Interviewer: How does a nanobody grip a largely helical surface where greasy side chains lie among charged ones? That is the problem at this site on coenzyme PQQ synthesis protein D (PqqD) from Bacillales.

The target sequence is MIRRKKNLLEMVPVLKDNLKIDHENQRLIVPRTNLIERFSVRFLKQPSERKIQLDDLGFFVIRHIDGKSTVLELANVVETKLGDKASPVLERLVTFLSILESYDWLKWKEK

The starting nanobody is QVQLQESGGGLVQPGGSLRLSCAASGFSLSNAVMSWVRQAPGEGREWVSFINGKSGLTYYADSVKGRFTIARDNVKNTLYLLMDSLKSDDTAVYYCAKAALGRRWGTPDYWGQGTQVTVSS

The two are predicted to dock like this:
């Protein structure tokens, strides 16, 4: 049987280069850069950046995406530092990372 | 408006199989982060399985790994949970859930009504 999907736990999350982290306000700053977004900025007066407010746990995770740690290694860090506050850690972590990917803010690499 | 409707639950003997369905409307499964979450009587919620619609990456809880398969049909916009080798411990209400961006860390925003799976001895 051919496996068509990689084990998510062994993948390495990487934040896209165009994102900025606002440590003071715990925000992810996402520029509006595609053609439709640039139109909205120019003609519909939209801000050039989207500011995404994160909770303490989400911001903790964002700060630890280093482009080198696997999902499993990140889960261990979250478990160790946050304990019961973040439970169930692995499930919430993979959900959060996949949300970031669905918005094109995160990509995956192996090892 | 996002709507999720689960079906396919029922009574099954240990070792049996079921296929749960989740009909989705108001969004496309092809880009969605979708989960199956279950809740047994007197227990908290347990994530069973997860699929990232964009990357195709999946996750399974250790308790169901090798027995359950998450799948989707993007034409019918329907999410599935194929459950094999069912055990009494799998008895629960099974929810289909959609995650969306928000400030809440790792918690689905939209839930279906649930479908009951009962594995009786």
């Amino acid at each position: 049987m051919i496996r068509r999907k990689k084990n998510l736990l062994e993948m390495v999350p990487v934040l896209k280069d165009n994102l900025k982290i606002d440590h003071e306000n715990q925000r992810l700053i996402v520029p509006r850069t595609n053609l439709i977004e640039r139109f909205s900025v120019r003609f519909l007066k939209q801000p050039s950046e989207r500011k995404i407010q994160l909770d303490d746990l989400g911001f903790f995770v964002i700060r630890h995406i280093d482009g080198k740690s696997t999902v499993l290694e990140l889960a261990n860090v979250v478990e160790t530092k946050l304990g019961d506050k973040a439970s169930p850690v692995l499930e919430r972590l993979v959900t959060f990372l996949s949300i970031l990917e669905s918005y094109d803010w995160l990509k995956w690499k192996e090892k | 408006q996002v709507q999720l409707q689960e079906s396919g639950g029922g009574l099954v003997q240990p070792g049996g199989s079921l296929r749960l369905s989740c009909a989705a409307s108001g969004f496309s499964l092809s880009n969605a982060v979708m989960s199956w979450v279950r809740q047994a009587p007197g227990e908290g919620r347990e994530w069973v399985s997860f699929i990232n619609g964009k990357s195709g990456l999946t996750y399974y809880a250790d308790s169901v790994k090798g027995r359950f398969t998450i799948a989707r049909d993007n034409v019918k916009n329907t999410l599935y949970l194929l459950m094999d080798s069912l055990k009494s411990d799998d008895t629960a209400v099974y929810y289909c859930a959609k995650a969306a961006l928000g400030r809440r860390w790792g918690t689905p925003d939209y839930w279906g009504q649930g479908t009951q799976v009962t594995v009786s001895s």

Designer: It has to cover hydrophobic surface while giving polar groups partners. All structures and binding effects here are computed estimates, untested by experiment. Numbering runs sequentially along each chain, without an antibody scheme. Each variant modifies the incumbent, the best design so far, and is judged against it.

Interviewer: What does p.Gly106Asn do? This glycine in the binder's CDR3 loop only grazes target Arg92, Thr95 and Phe96.

Designer: It is predicted to diminish binding. No reliable bound arrangement emerges, so crowding by the added side chain is only a guess.

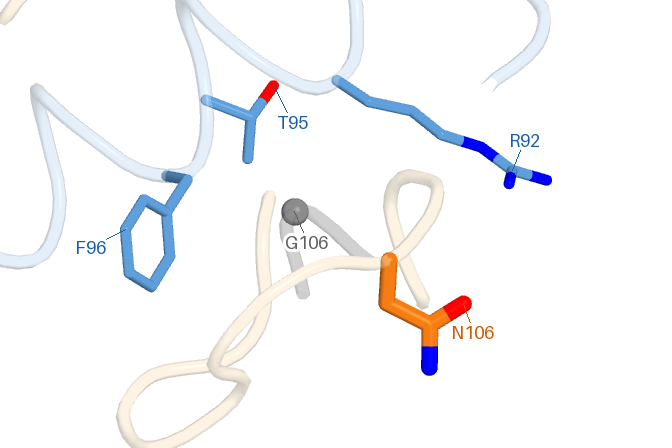
Binder p.Gly106Asn, with the old residue in gray and the new in orange, beside target Arg92, Thr95 and Phe96 in blue. Each close-up shows one of several predicted models, with close polar atoms joined by dashes; a bond that most other predictions lack is treated as absent in the text.

Interviewer: And p.Tyr59Glu? The CDR2 tyrosine rests on target Leu90, Glu91 and Val94, hydrogen-bonding to Glu91.

Designer: That is predicted to be harmful. Its placement is uncertain, but losing a ring and bringing negative charge toward target Glu91 could both cost something.

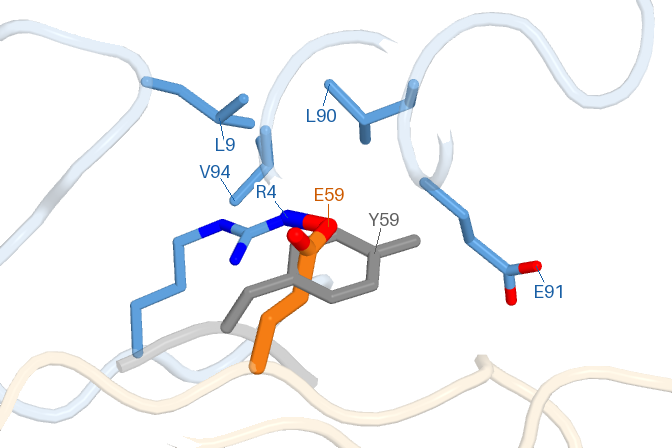
Binder p.Tyr59Glu with target Leu90, Glu91 and Val94.

Interviewer: Consider p.Tyr59Trp/p.Arg103Glu, changing that tyrosine and a CDR3 arginine that brushes target Asp55.

Designer: The pair is predicted to diminish binding. There is no dependable model of the complex, and the two effects cannot be separated here.

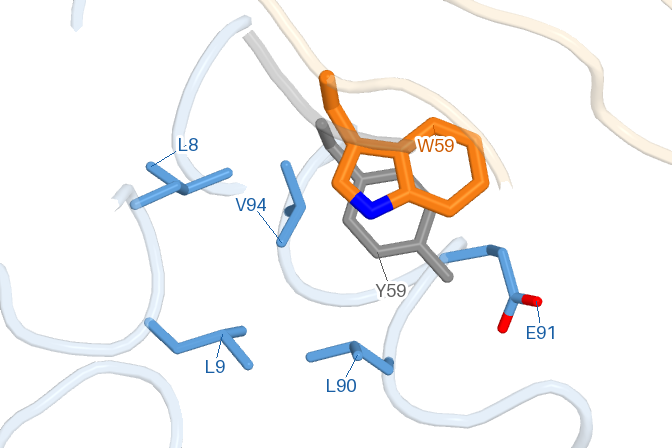
Binder p.Tyr59Trp with target Leu90, Glu91 and Val94.

Interviewer: Does p.Gly106Tyr suit the glycine's spot beside target Arg92, Thr95 and Phe96?

Designer: It is predicted to be harmful. The ring cannot be placed with confidence and may simply lack room.

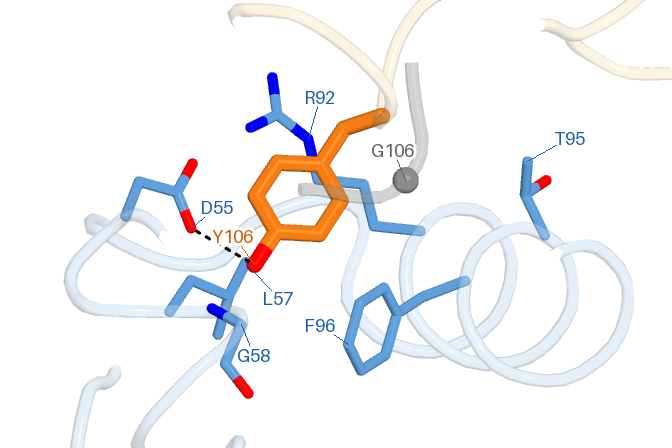
Binder p.Gly106Tyr with target Arg92, Thr95 and Phe96.

Interviewer: What about p.Tyr59Gln/p.Ala100Leu? The tyrosine bonds to target Glu91, while the CDR3 alanine lightly touches target Ile99 and Tyr103.

Designer: This too is predicted to be harmful, with its contacts unresolved. Glutamine may miss the ring's packing, or leucine may be too bulky.

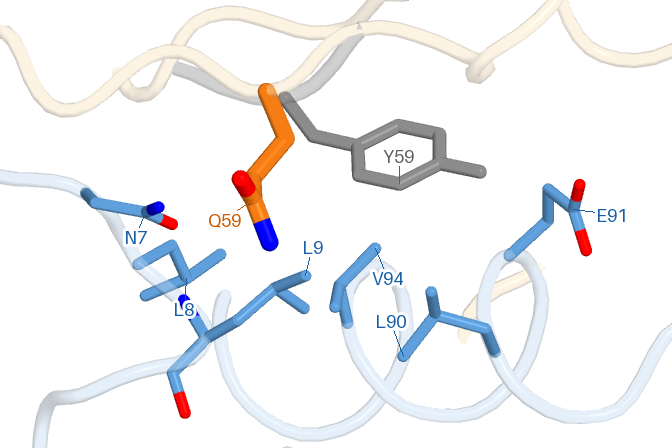
Binder p.Tyr59Gln, laid onto the earlier design's pose, with target Leu90, Glu91 and Val94.

Interviewer: Take p.Ser55Ile/p.Leu101Val. The CDR2 serine hydrogen-bonds to target Glu101, and the CDR3 leucine lies against target Ile52, Ile99, Tyr103 and Trp105.

Designer: Together they are predicted to diminish binding. No trustworthy geometry shows why. Isoleucine cannot make the hydroxyl's hydrogen bond, but either substitution could be responsible.

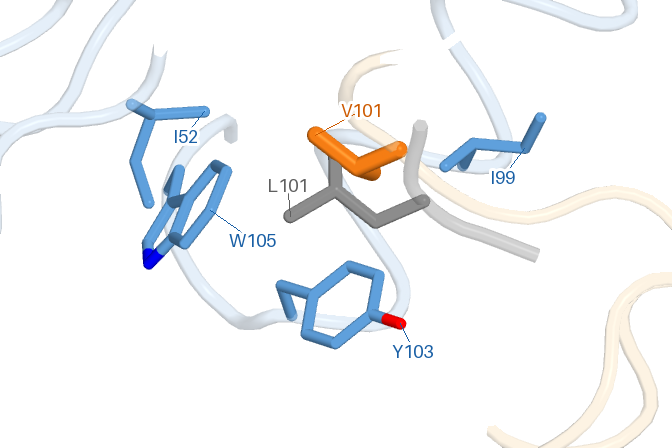
Binder p.Leu101Val with target Ile52, Ile99, Tyr103 and Trp105.

Interviewer: How does p.Leu57Phe/p.Thr107Gly fare? This CDR2 leucine meets target Lys6 and Trp108, and the CDR3 threonine skims target Arg92.

Designer: It is predicted to be harmless, with no clear gain, so the incumbent stays. Phenylalanine also reaches target Arg3 and Leu8, while glycine still skims Arg92. The added packing may count for little, or the glycine may offset it.

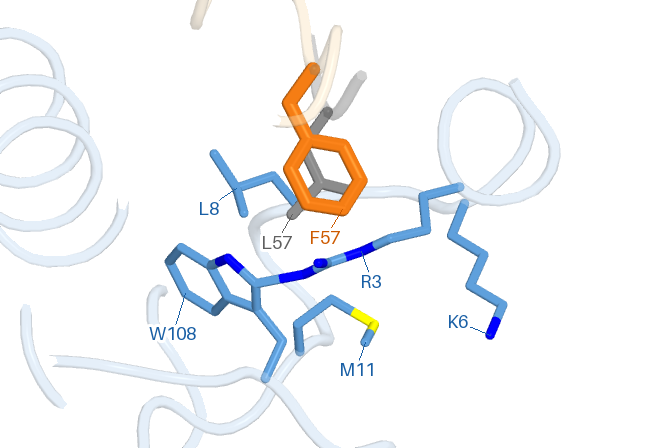
Binder p.Leu57Phe with target Arg3, Lys6, Leu8, Met11 and Trp108.

Interviewer: And p.Leu57Phe/p.Trp105Phe? Besides that leucine, it changes a CDR3 tryptophan that contacts target Leu57, Gly58, Val61, Ala86, Arg92, Leu93 and Phe96, with backbone hydrogen bonds to Asp55 and Arg92.

Designer: This variant is predicted to boost binding and becomes the incumbent. Binder Phe57 covers target Lys6, Leu8, Met11 and Trp108. Binder Phe105 keeps both backbone bonds and all the packing except target Ala86. Broader coverage at 57 or an easier fit at 105 could explain the gain, but neither substitution appears alone.

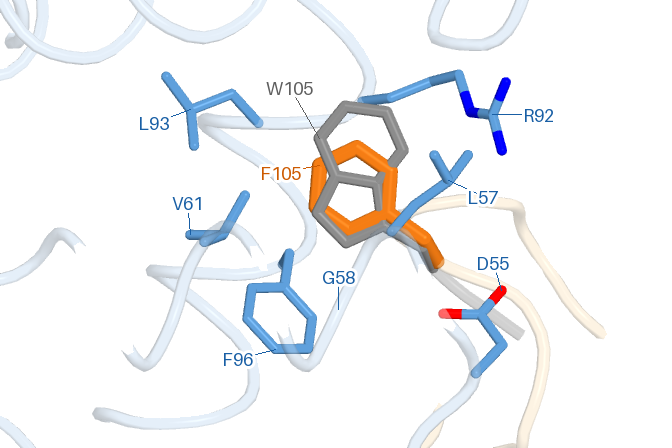
Binder p.Trp105Phe with target Asp55, Leu57, Val61, Arg92, Leu93 and Phe96.

Interviewer: With both phenylalanines retained, what does p.Leu101Val do to the contact with target Ile52, Ile99, Tyr103 and Trp105?

Designer: It is predicted to be harmful. Valine keeps all but Ile52. Elsewhere, hydrogen bonds to target Ser98 and Arg92 appear, while packing on Met11 and Leu90 disappears. The branch near valine's backbone may shift how the binder sits.

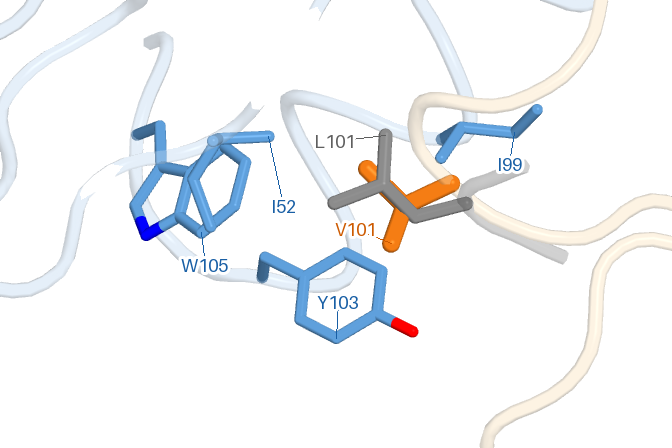
Binder p.Leu101Val with target Ile52, Ile99, Tyr103 and Trp105.

Interviewer: What of p.Leu101Ser/p.Arg103Glu, replacing the same leucine and the arginine near target Asp55?

Designer: Predicted binding is essentially unchanged, and neither is kept. Serine only grazes target Ile99 and Tyr103, but glutamate meets Gln53 and bonds backbone to backbone with Asp55. The backbone of binder Ala100 also bonds to target Tyr103. These gains may balance the lost packing, or the leucine may contribute little.

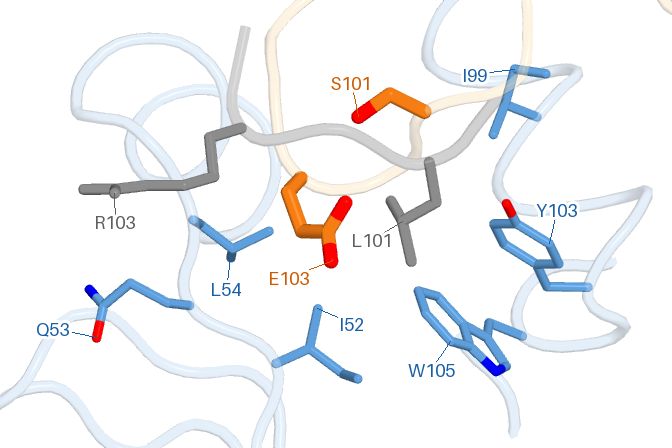
Binder p.Leu101Ser/p.Arg103Glu with target Ile52, Gln53, Ile99 and Tyr103.

Interviewer: Consider p.Lys54Arg/p.Thr107Gly. The CDR2 lysine rests on target Glu101 and forms a salt bridge with Asp104, while the threonine brushes Arg92.

Designer: The combination is predicted to diminish binding. Arginine keeps the bridge, adds packing on target Ser102 and Asp104, and bonds to the Glu101 backbone. Glycine has no lasting contact. The contacts do not explain the loss, though glycine might loosen CDR3.

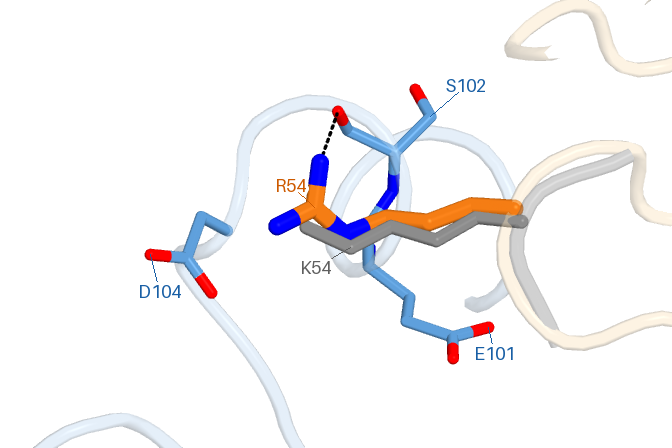
Binder p.Lys54Arg with target Glu101, Ser102 and Asp104.

Interviewer: And p.Gly106Val, where glycine skims target Arg92, Thr95 and Phe96?

Designer: Valine is predicted to be harmful. Its position is unresolved, but even a compact hydrophobic group may be too much here.

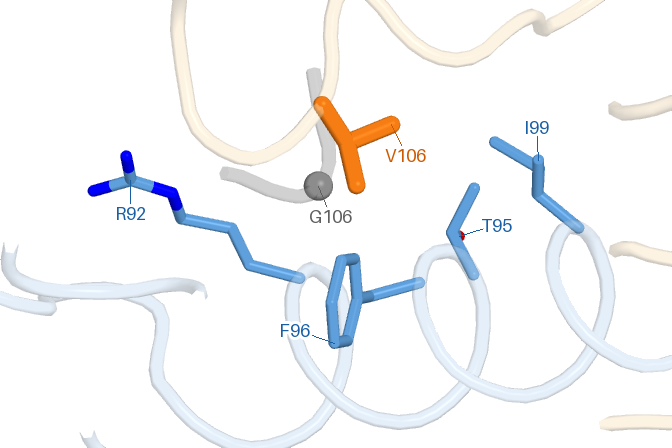
Binder p.Gly106Val with target Arg92, Thr95, Phe96 and Ile99.

Interviewer: How about p.Tyr59Asn/p.Leu101Ala? The tyrosine now contacts target Leu90 and Glu91, and the leucine covers the patch around target Ile99.

Designer: They are predicted to diminish binding sharply, leaving no credible bound arrangement. Shrinking side chains in two loops at once may remove too much support.

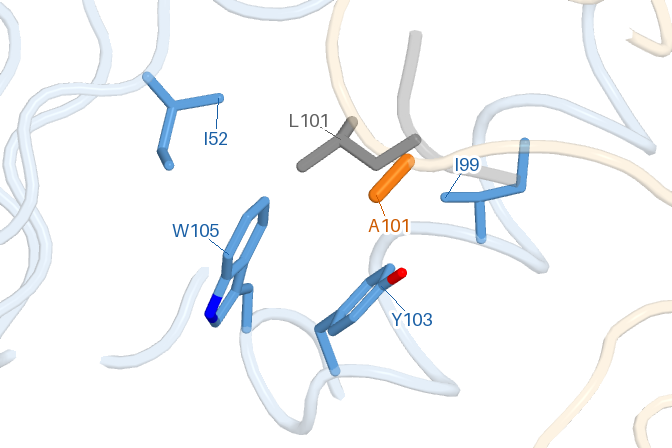
Binder p.Leu101Ala with target Ile52, Ile99, Tyr103 and Trp105.

Interviewer: What does p.Thr58Phe do? This CDR2 threonine just reaches target Arg4.

Designer: It is predicted to be neutral and is not retained. The ring lies against target Arg3 and Arg4, near a chain end that may be too exposed or mobile to reward packing.

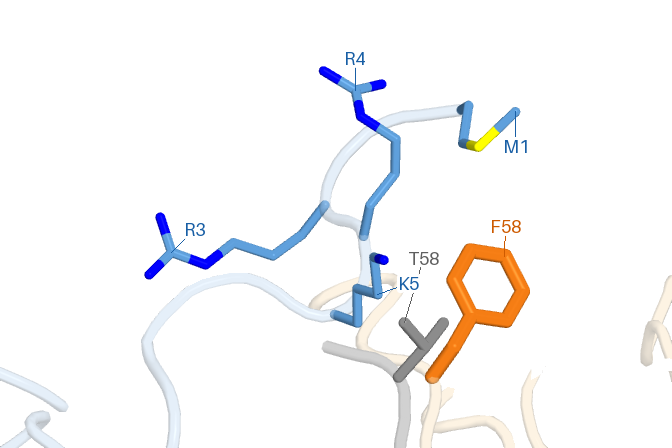
Binder p.Thr58Phe with target Met1, Arg3, Arg4 and Lys5.

Interviewer: And p.Tyr59Trp alone, replacing the ring on target Leu90 and Glu91?

Designer: Tryptophan is predicted to diminish binding. It touches target Glu91 but loses the hydrogen bond and Leu90. Binder Phe57 also trades target Met11 and Trp108 for Val94, suggesting that the larger ring disturbs its neighbors.

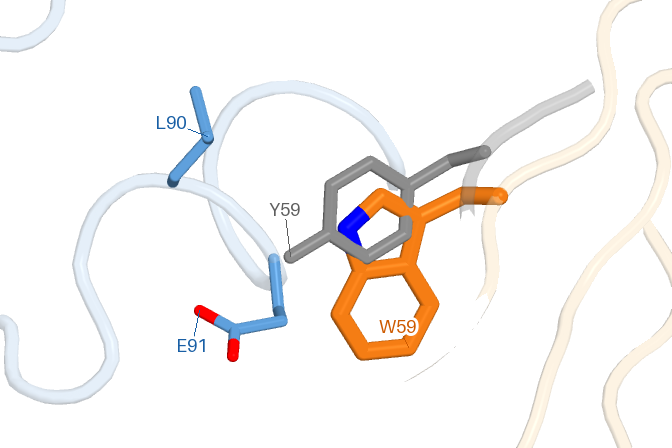
Binder p.Tyr59Trp with target Leu90 and Glu91.

Interviewer: With p.Gly106Asp, an acid replaces the glycine near target Arg92. What happens?

Designer: It is predicted to be harmful. No reliable structure supports a salt bridge, and space or backbone freedom may matter more than charge.

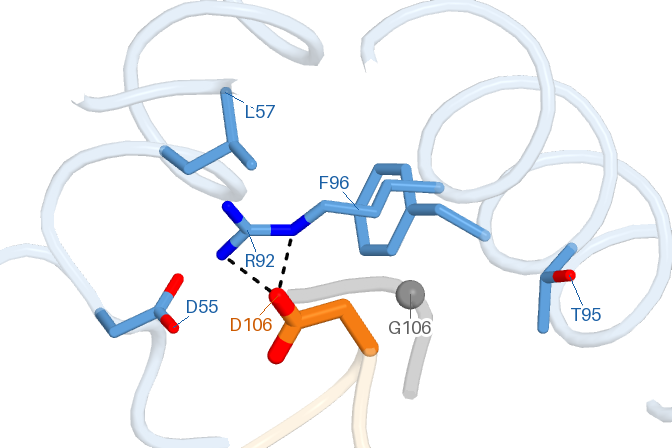
Binder p.Gly106Asp with target Asp55, Arg92, Thr95 and Phe96.

Interviewer: Take p.Asn52Gln/p.Gly106Ser, changing that glycine and a CDR2 asparagine that hydrogen-bonds to target Ser98 and Glu101.

Designer: The pair is predicted to be very harmful, and its contacts are uncertain. A longer amide could misalign those bonds, compounding any cost of losing glycine.

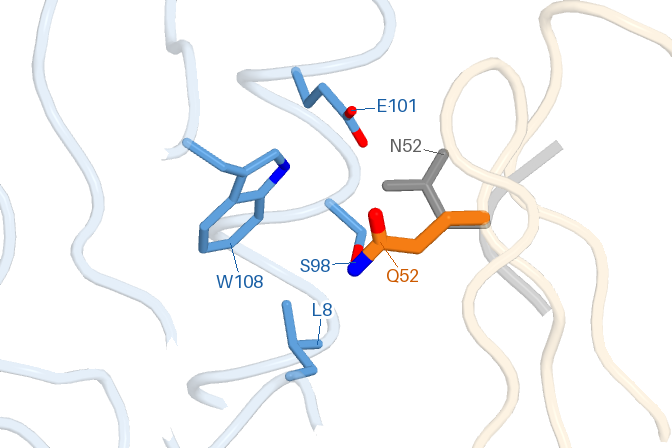
Binder p.Asn52Gln with target Leu8, Ser98, Glu101 and Trp108.

Interviewer: What about p.Gly102Val? This CDR3 glycine has no consistent contact with the target.

Designer: Valine is predicted to be helpful and joins the incumbent. It settles against target Ile52, Tyr103 and Trp105, while binder Leu101 largely withdraws. Binder Val33 gains target Thr95, and the backbone of binder Ala100 bonds to target Tyr103. Position 102 may offer a better approach to this hydrophobic patch.

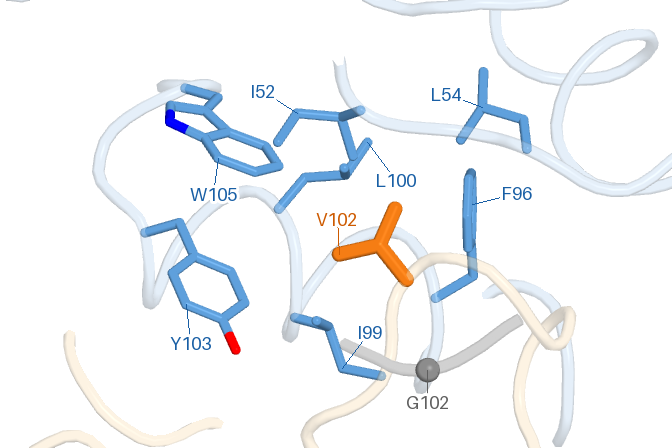
Binder p.Gly102Val, with the old binder laid onto the new pose, beside target Ile52, Leu54, Ile99, Tyr103 and Trp105.

Interviewer: And p.Leu101Ser, now that the leucine only brushes target Ile99?

Designer: It is predicted to boost binding and is kept. Serine touches Ile99 just as lightly, but binder Val102 moves from target Ile52 and Tyr103 to Leu54 and Ile99, and binder Val33 loses Thr95. A small polar residue may suit a position that no longer packs, letting the loop settle.

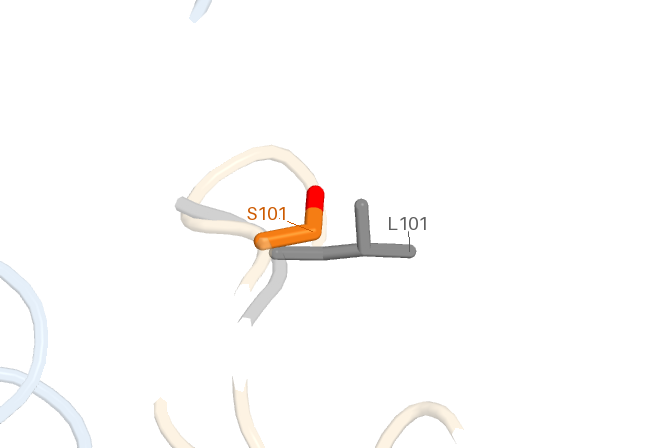
Binder p.Leu101Ser, with no target residue close enough to be drawn.

Interviewer: Which design ranks highest overall?

Designer: The one carrying p.Leu57Phe/p.Leu101Ser/p.Gly102Val/p.Trp105Phe, which together are predicted to boost binding greatly over the start, with a confidently modeled interface.

Its sequence is QVQLQESGGGLVQPGGSLRLSCAASGFSLSNAVMSWVRQAPGEGREWVSFINGKSGFTYYADSVKGRFTIARDNVKNTLYLLMDSLKSDDTAVYYCAKAASVRRFGTPDYWGQGTQVTVSS

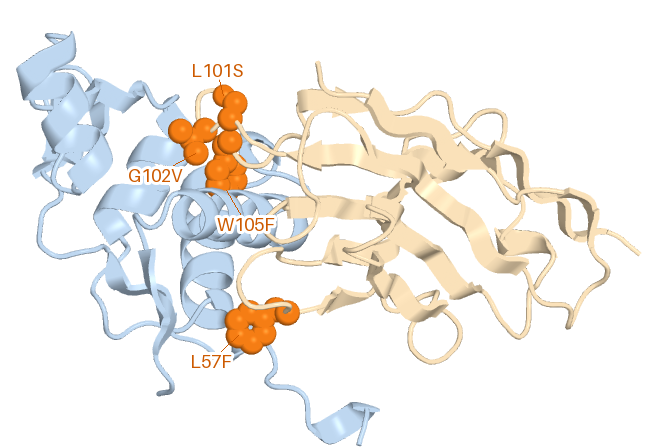
The final complex, with the target in pale blue, the binder in pale orange and side chains that differ from the start as orange spheres.

Interviewer: So what does this target want from a binder?

Designer: The predictions favor well-fitted hydrophobic groups: binder Phe105 against target Leu57, Val61, Leu93 and Phe96, binder Val102 against target Leu54, Phe96 and Ile99, and binder Phe57 against target Leu8, Met11 and Trp108. With Val102 present, they prefer serine to leucine at binder position 101.

They also favor keeping the binder's polar Asn52, Lys54 and Ser55 opposite target Ser98, Glu101 and Asp104, although these are only changed in pairs with other positions. They argue against replacing binder Tyr59, even with a larger ring, and against every side chain tried at binder Gly106. Extra contacts alone, as at binder position 58, need not improve predicted binding.